A methionine on a helix of an SCP2 domain-containing protein from a Candidatus Lokiarchaeota archaeon marks this site, with leucines and phenylalanines beside it and many acidic residues around them. The binder is an antibody Fv.

Target: MEESEKQNLREMFYNTLDDLLKEKKRHPKFNKKLESLNVNVNLTLENIGDYEIIFKNGDYEILENERAEDAKLEITSTFENFFKYSSREINDIVALLTGKLKVKGKRHLFLLLKVGSLLKALPEKEVKNLTS

Starting design: VH: DVQLQESGPSLVKPSQTLSLTCSVTGDSSSDVLWSWIRKFPGNRLEYMGFVLTAEFPRYNPSLKSRISITRDTSKNQYYLDLNSVTTEDTATYYCANNLGEYWGQGTLVTVSA VL: DIVLTQSPATLSVTPGNSVSLSCRASQSVSTSLHWYQQKSHESPRLLIKYTSTLESGIPSRFSGSGSGTDFTLSINSVETEDFGMYFCQQNYLLRFTFGGGTKLEIK

In silico complex, binder last:
């Protein structure tokens, strides 16, 4: 894969991550989860690249081609498996047990569940609770 | 600029596979998402699916069991295969890039005995 | 799937007047909502991407607004070349769907 193609895929996945987090900021329940975080998360999508996701001061920032040396949570996946996880085609337990998400971190279970709830599509029951 | 052009049969019999080719010319180096869309009689558009450069296809769930979208990067072409067609698959088929900055001219495919 | 409902189905307007076309999503699509125009015998043409960003070459009389589930395409002072079909499309989480379309016709 040429580097220009990788860069375009990285930008597309950046927009996907940004879409997810924008939606969570607009949702009262999930915005509270986002506001409770003060962490850096590394996300590696195999053959695509790295993202650093920063949760701080009730907001988020996504950095392409960046990794934090001291991130509390490191997630590695393929782009297909990450999309299946984000779209709720596979749940957290299935993703971890099958190795479709590889997670590294000392406190990763509870942090992963909270971060994961922000990186997945809203549960169906919560879709109608959005505000503009 | 990018140019897309659909090619393939204009008439397909029921139960057969509809196979179309989208040929891409011009500078497509910034494009990563390659789509098929169809327009039914009555001006309804249906997004059929896409393939990314990295062999990552996603399909409209209503077509998932019948559809395949693939790419040949050496020929700068991508393909639609729609299995087990019926007369309800009669439509104008379009290929498009990314968000549809460029579209092919469309090809009418009629499914008839 | 995310269903996009466009209203009205048909909108009749005298050139020079302004109009607004509605697209409502069955669930939030954030700002990942795009607008297309299709005139008779032509391929669709991208007008607005990501709710409000005007595509290069599109006249400034077109504008978009909204977020979440409710989106609007506005045409300020409709010109005769603007008549045709208008579609919204969303690509939230790479799940692409089209709305049913609004036909803009001369009154």
């Amino acid at each position: 894969m040429e580097e220009s193609e990788k860069q375009n895929l990285r930008e597309m996945f950046y927009n996907t991550l940004d879409d997810l987090l924008k939606e969570k900021k607009r949702h009262p329940k999930f915005n509270k989860k986002l506001e409770s975080l003060n962490v850096n998360v590394n996300l590696t999508l195999e053959n695509i690249g790295d993202y650093e996701i920063i949760f701080k001061n009730g907001d988020y920032e996504i950095l392409e081609n960046e990794r934090a040396e001291d991130a509390k949570l490191e997630i590695t996946s393929t782009f297909e498996n990450f999309f299946k996880y984000s779209s709720r085609e596979i749940n957290d337990i299935v993703a971890l047990l099958t190795g479709k998400l590889k997670v590294k971190g000392k406190r990763h279970l509870f942090l992963l569940l909270k971060v994961g709830s922000l990186l997945k599509a809203l549960p169906e029951k919560e879709v109608k609770n959005l505000t503009s | 600029d990018v140019q897309l052009q659909e090619s393939g049969p204009s008439l397909v019999k029921p139960s057969q596979t509809l196979s179309l080719t989208c040929s891409v010319t011009g500078d497509s180096s910034s494009d990563v998402l390659w789509s098929w869309i169809r327009k039914f009689p009555g001006n309804r558009l249906e997004y059929m699916g896409f393939v990314l450069t990295a062999e990552f296809p996603r399909y409209n769930p209503s077509l998932k069991s019948r559809i395949s979208i693939t790419r040949d990067t050496s020929k700068n072409q991508y393909y639609l295969d729609l299995n087990s067609v019926t007369t309800e698959d009669t439509a104008t088929y379009y290929c498009a890039n990314n968000l549809g900055e460029y579209w092919g001219q469309g090809t009418l495919v009629t499914v008839s005995a | 799937d995310i269903v996009l409902t466009q209203s009205p189905a048909t909108l009749s307007v005298t050139p020079g007047n302004s109009v607004s076309l509605s697209c409502r999503a069955s669930q939030s699509v954030s700002t990942s909502l795009h607008w297309y125009q299709q005139k008779s015998h032509e391929s669709p043409r991208l007008l607005i991407k990501y709710t409000s960003t005007l595509e290069s070459g599109i006249p400034s009389r077109f504008s978009g607004s909204g977020s979440g589930t409710d989106f609007t395409l506005s045409i300020n002072s409709v010109e005769t070349e603007d008549f045709g079909m208008y579609f919204c499309q969303q690509n939230y989480l790479l799940r692409f769907t089209f709305g049913g379309g609004t036909k803009l016709e001369i009154k």

Every structure here, and every verdict on binding, comes from computation rather than measurement. Numbering is sequential along each chain. Binder residues are marked heavy-chain or light-chain; all others are the target's. Each step is compared with the reference, the best design so far, beginning with the starting design.

## Step 1: heavy-chain 30

Does heavy-chain S30->D bind at least as well as the reference? Prediction: no, it falls short.

The serine, in CDR-H1, makes a backbone hydrogen bond with N8, which the aspartate only grazes. Light-chain R95 gains a salt bridge with E89, apparently too little compensation.

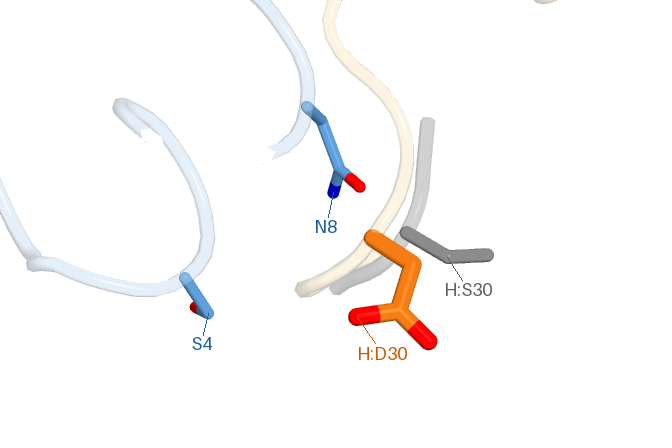
Heavy-chain S30->D near S4 and N8, with the old side chain gray, the new one orange and target residues blue. The close-ups each come from a single predicted structure, whose polar contacts are dashed; only those that persist from model to model count as bonds in the text.

## Step 2: heavy-chain 53 and 58

Does heavy-chain T53->G/R58->Y compromise binding? Prediction: yes, severely.

In CDR-H2, the threonine rests against E5 and the arginine pairs with E89. The variant cannot be placed reliably on the target. Lost charge pairing or a floppier loop could be responsible.

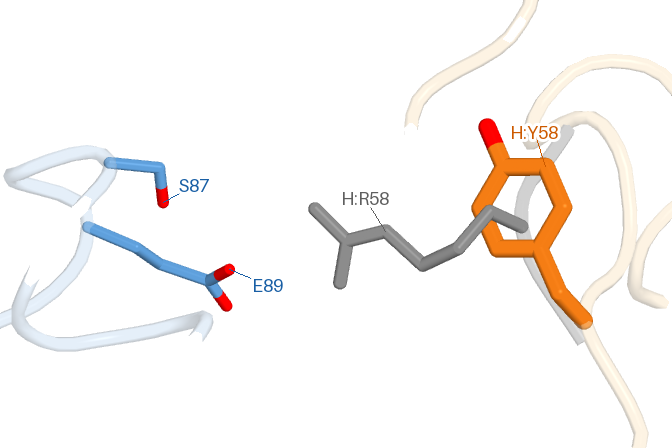
Heavy-chain R58->Y with S87 and E89.

## Step 3: light-chain 32

How does light-chain S32->K affect binding? Prediction: favourably, binding improves.

This CDR-L1 serine hydrogen-bonds to D19, whereas the lysine packs against it. A long, positive side chain plausibly suits this acidic stretch of helix. The variant becomes the reference.

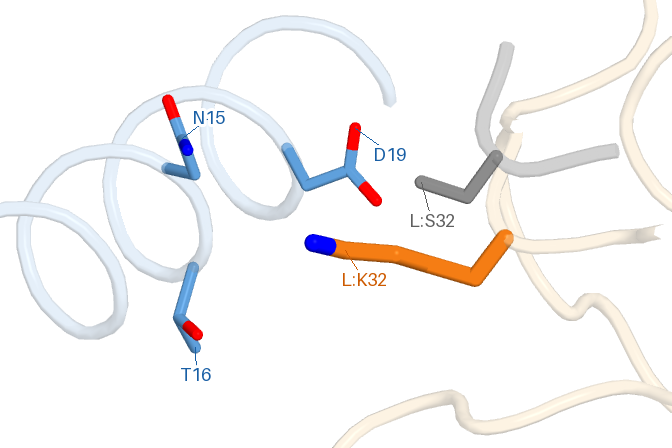
Light-chain S32->K with N15, T16 and D19.

## Step 4: light-chain 29

Can light-chain V29->Y hold its own against the reference? Prediction: yes, it roughly matches it.

The CDR-L1 valine has no lasting contact, and the tyrosine just brushes E23. Light-chain S30 now packs against K22, but light-chain K32 also nears that like charge, perhaps cancelling the gain. The edit is not kept.

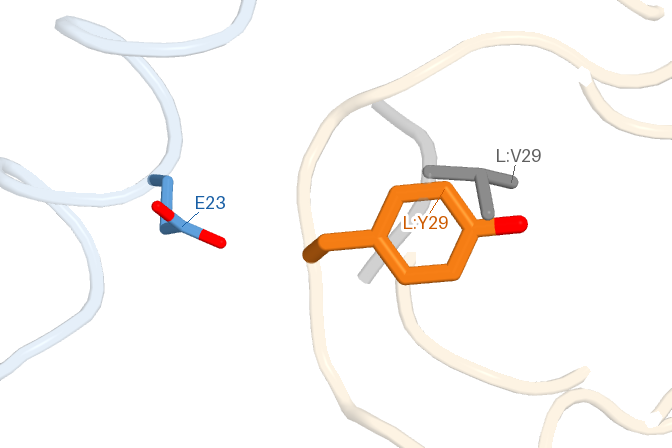
Light-chain V29->Y near E23, with the old binder laid onto the new pose.

## Step 5: light-chain 93

Is binding weakened by light-chain L93->N? Prediction: yes, greatly.

The CDR-L3 leucine nestles against L20, S86, S87 and A121. Asparagine only skims these and T16. Though similar in size, its polar amide seems a poor substitute for hydrocarbon in this partly greasy patch.

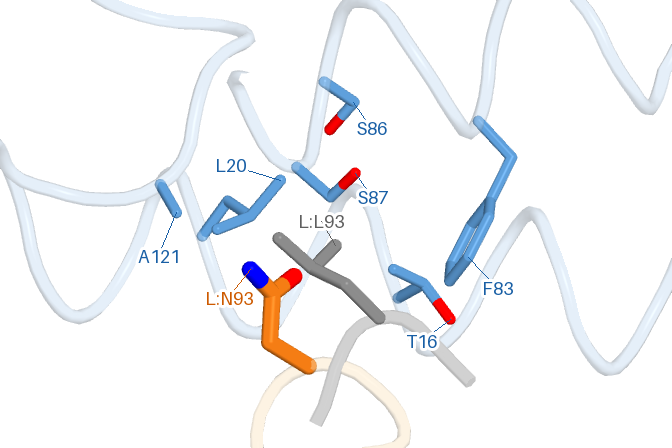
Light-chain L93->N among T16, L20, F83, S86, S87 and A121.

## Step 6: heavy-chain 34

What does heavy-chain W34->R do to binding? Prediction: it is neutral, binding is essentially unaltered.

The CDR-H1 tryptophan makes no sustained contact, while arginine forms a salt bridge with E5. Light-chain R95 pairs with E89, and heavy-chain V32 trades L9 for M12. The contacts do not explain why the new bridges bring no gain. The reference stays.

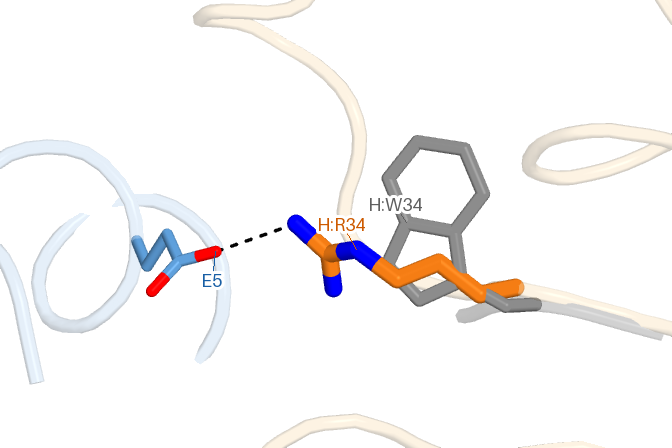
Heavy-chain W34->R with E5.

## Step 7: heavy-chain 52

Does heavy-chain L52->N meet the standard of the reference? Prediction: no, it binds less well.

The CDR-H2 leucine packs against F79; asparagine lies against L9 instead, leaving F79 to heavy-chain F50. Heavy-chain S30 loses its bond with N8, and heavy-chain F56 leaves E80. A polar group probably sits badly on this hydrophobic surface.

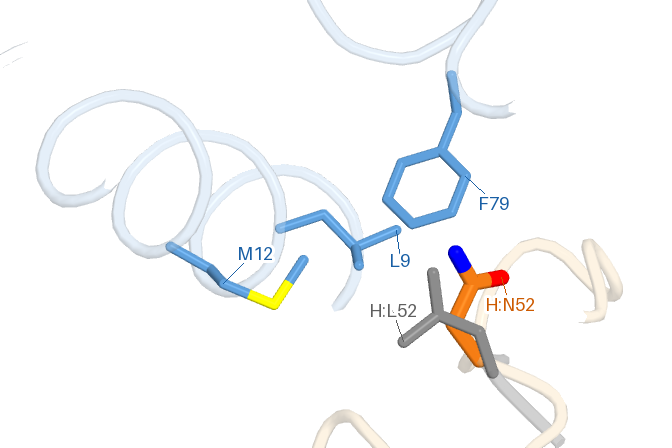
Heavy-chain L52->N with L9, M12 and F79.

## Step 8: heavy-chain 98 and light-chain 95

Does heavy-chain N98->L / light-chain R95->P harm binding? Prediction: yes, badly.

The CDR-H3 asparagine has no regular contact, and the CDR-L3 arginine only grazes S87 and E89, yet the variant finds no dependable pose. Either edit might distort its loop, proline by restricting the backbone, but their effects cannot be separated.

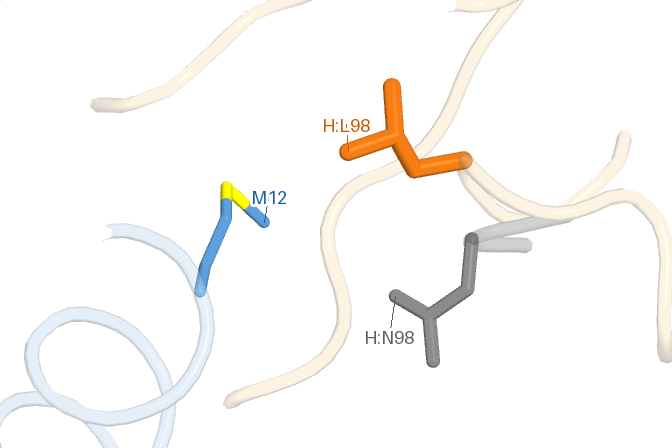
Heavy-chain N98->L near M12, with the variant laid onto the earlier design's pose.

## Step 9: heavy-chain 30, 32 and 54

What is the effect of heavy-chain S30->R/V32->W/A54->W? Prediction: unfavourable, binding suffers.

Arginine keeps the backbone bond with N8. The valine's packing on E5, N8 and L9 gives way to tryptophan against N8 and M12. The second tryptophan covers M1 and L9, where alanine only brushed M1. So much bulk may crowd the helix, though no single edit can be blamed.

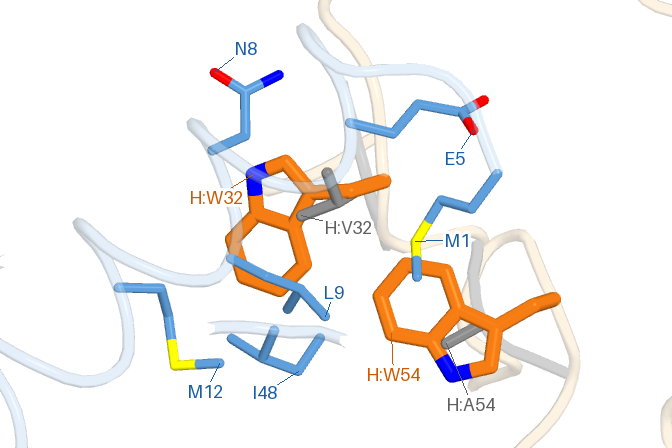
Heavy-chain V32->W/A54->W with M1, E5, N8, L9, M12 and I48.

## Step 10: heavy-chain 52 and 98, light-chain 29

Does heavy-chain L52->F/N98->S / light-chain V29->Y clear the bar set by the reference? Prediction: yes, and far surpasses it.

Phenylalanine spans L9 and F79, where leucine reached only F79. Serine lightly touches M12 and tyrosine packs against E23 and V127, both replacing residues without stable contacts.

The pose shifts: heavy-chain D31 pairs with K6, heavy-chain S29 meets E2 and heavy-chain L33 covers M12, while heavy-chain S30 and V32 release N8. The tyrosine alone was neutral in step 4, so the gain probably needs at least one heavy-chain edit. All three enter the new reference.

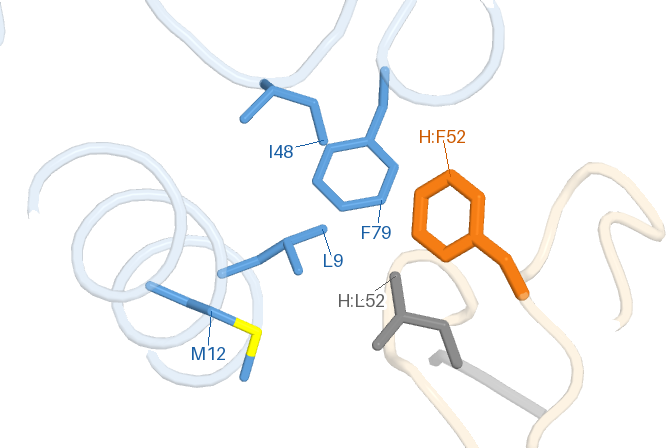
Heavy-chain L52->F with L9, M12, I48 and F79.

## Step 11: light-chain 50

Does light-chain Y50->M undermine binding? Prediction: yes, by a wide margin.

The CDR-L2 tyrosine lies against E11 and N15 and hydrogen-bonds to the backbone of M12. Methionine, lacking ring and hydroxyl, scarcely reaches N15. The pose slips back towards the earlier contacts with N8, and heavy-chain D31 loses K6, suggesting that the tyrosine anchors the newer arrangement.

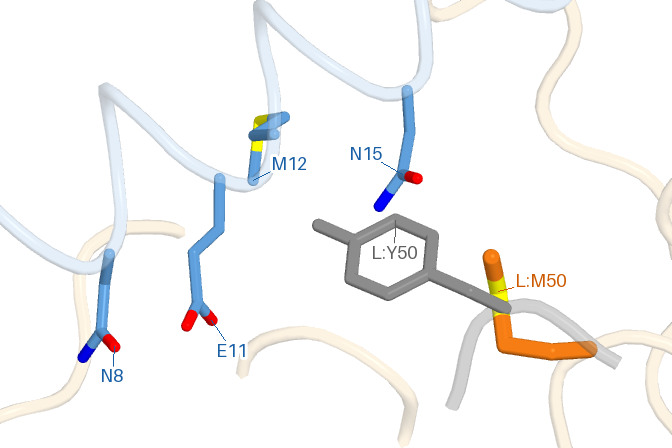
Light-chain Y50->M with N8, E11, M12 and N15.

## Step 12: heavy-chain 98

How does binding respond to heavy-chain S98->N? Prediction: unfavourably, it suffers greatly.

This reversal isolates one edit from step 10. The serine's faint contact with M12 disappears, heavy-chain L99 also leaves M12, and heavy-chain S29 and D31 lose E2 and K6. Serine thus matters in this design, perhaps because a small side chain lets CDR-H3 settle against the helix.

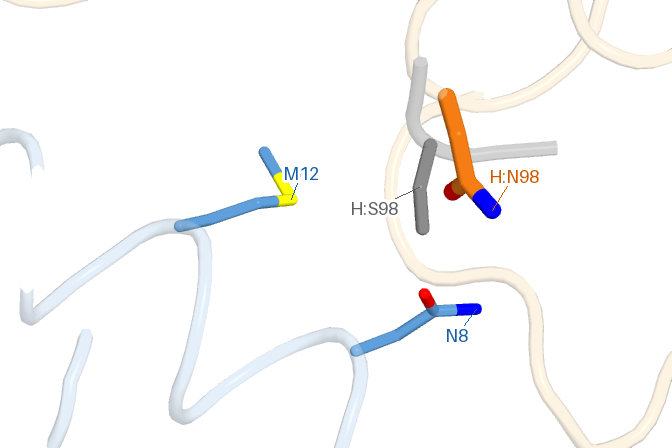
Heavy-chain S98->N with N8 and M12.

## Step 13: heavy-chain 101 and light-chain 50

Is heavy-chain E101->N / light-chain Y50->H at least the equal of the reference? Prediction: no, it falls far short.

The CDR-H3 glutamate grazes N8; asparagine makes no lasting contact. Histidine hydrogen-bonds to N15 but gives up the tyrosine's packing and its bond to the M12 backbone. The bridge to K6 goes again. Step 11 makes the missing tyrosine a likely cause, although the heavy-chain edit may contribute.

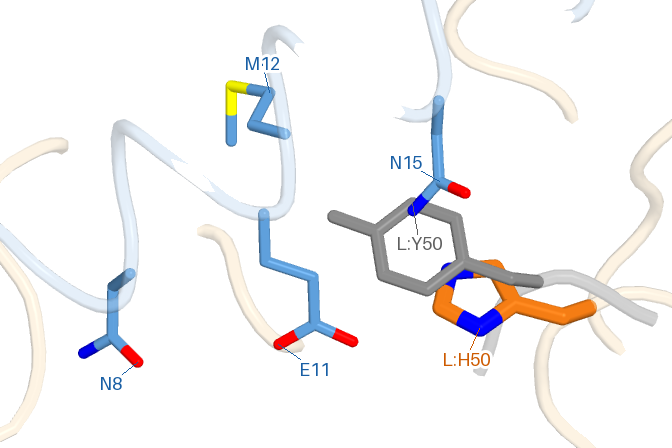
Light-chain Y50->H with N8, E11, M12 and N15.

## Step 14: heavy-chain 58 and light-chain 31

Is binding compromised by heavy-chain R58->H / light-chain T31->N? Prediction: yes, heavily.

Histidine keeps the arginine's packing on F83 but not its salt bridge with E89, and heavy-chain D31 loses K6. In CDR-L1, a light touch on D19 becomes light touches on N15, D18 and K22. Together with step 2, this suggests that E89 wants a long, positive partner, though neither step changes the arginine alone.

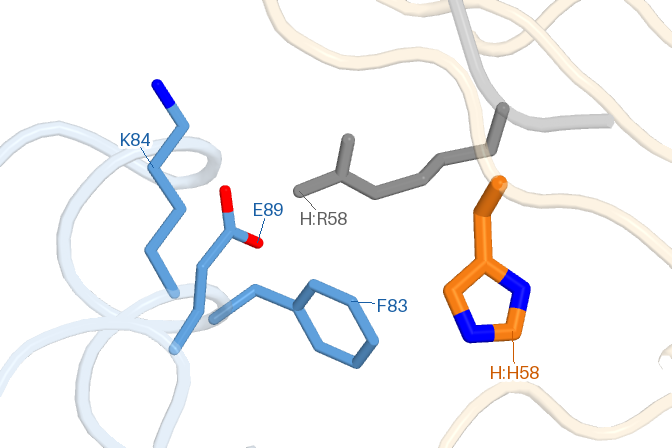
Heavy-chain R58->H with F83, K84 and E89.

## Step 15: heavy-chain 34 and 53

What does heavy-chain W34->R/T53->S mean for binding? Prediction: the effect is favourable, binding improves.

Neither old residue holds a steady contact in this pose. Arginine again bridges to E5, serine brushes E80, and heavy-chain F56 lets go of F83. The arginine was neutral in step 6, so the gain may depend on the shifted pose, the serine or both. This variant becomes the reference.

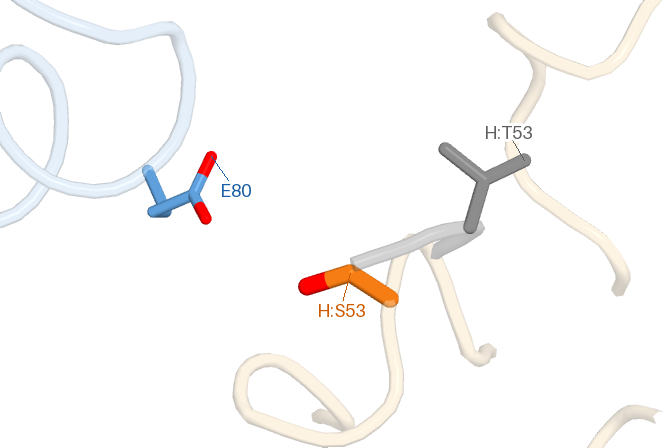
Heavy-chain T53->S with E80.

## Step 16: heavy-chain 34 and light-chain 32

Does heavy-chain R34->W / light-chain K32->S keep pace with the reference? Prediction: no, it falls behind.

Tryptophan forfeits the bridge to E5. The lysine, despite nearby K22, now pairs with D18 and D19 and both packs against and hydrogen-bonds to N15; serine offers just a hydrogen bond to D19. Heavy-chain S29 also loses its backbone bond with E5. Removing positive charge from two acidic patches plausibly explains the decline.

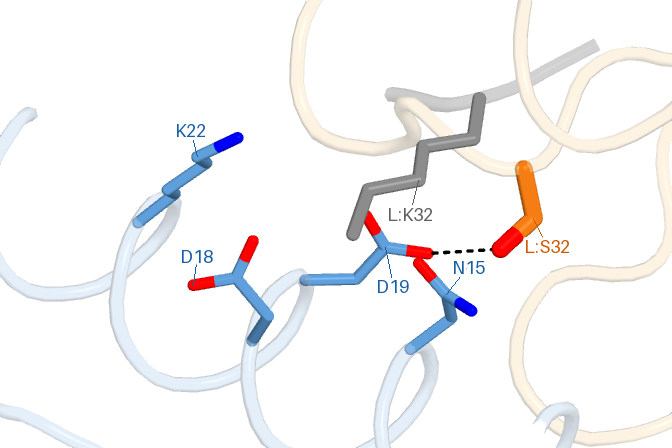
Light-chain K32->S with N15, D18, D19 and K22.

## Step 17: heavy-chain 52 and light-chain 29

Does heavy-chain F52->S / light-chain Y29->V impair binding? Prediction: yes, sharply.

Serine abandons the phenylalanine's packing on L9 and F79, and valine loses the tyrosine's contact with V127. The pose shifts, with heavy-chain V32 moving from E5 to N8, L9 and M12. Steps 4 and 7 point to the lost phenylalanine as the likelier cause, without isolating it.

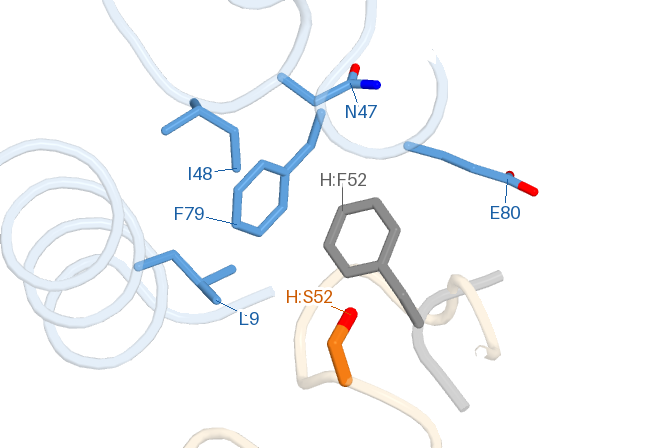
Heavy-chain F52->S with L9, N47, I48, F79 and E80.

## What the target wants

The best design is that of step 15, carrying heavy-chain W34->R/L52->F/T53->S/N98->S and light-chain V29->Y/S32->K. It is predicted to bind far better than the start, with a confidently modelled interface.

Final design: VH: DVQLQESGPSLVKPSQTLSLTCSVTGDSSSDVLRSWIRKFPGNRLEYMGFVFSAEFPRYNPSLKSRISITRDTSKNQYYLDLNSVTTEDTATYYCANSLGEYWGQGTLVTVSA VL: DIVLTQSPATLSVTPGNSVSLSCRASQSYSTKLHWYQQKSHESPRLLIKYTSTLESGIPSRFSGSGSGTDFTLSINSVETEDFGMYFCQQNYLLRFTFGGGTKLEIK

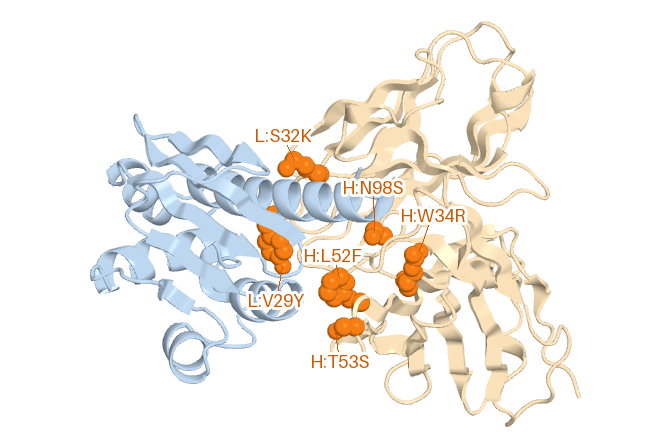
The whole final complex, with the target pale blue, the binder pale orange and side chains that differ from the start as orange spheres.

The predictions favour hydrophobic cover over L9, M12, F79 and F83. Heavy-chain F52 spans L9 and F79, and light-chain L93 lies against F83, S86 and A121. Heavy-chain L33, F56 and L99 and light-chain L94 and F96 complete that cover, although none is tested by an edit. Along the helix, the models prefer light-chain Y50, with its ring and hydrogen bond, and a small serine at heavy-chain 98.

Around this centre they favour complementary charge: light-chain K32 for D18 and D19, heavy-chain R58 for E89 and, in the final combination, heavy-chain R34 for E5. Heavy-chain D31 answers K6.

They disfavour polar residues at heavy-chain 52 or light-chain 93, replacing light-chain Y50 or heavy-chain R58, restoring asparagine at heavy-chain 98, and adding several bulky side chains at once to CDR-H1 and CDR-H2. A new salt bridge alone does not guarantee better predicted binding.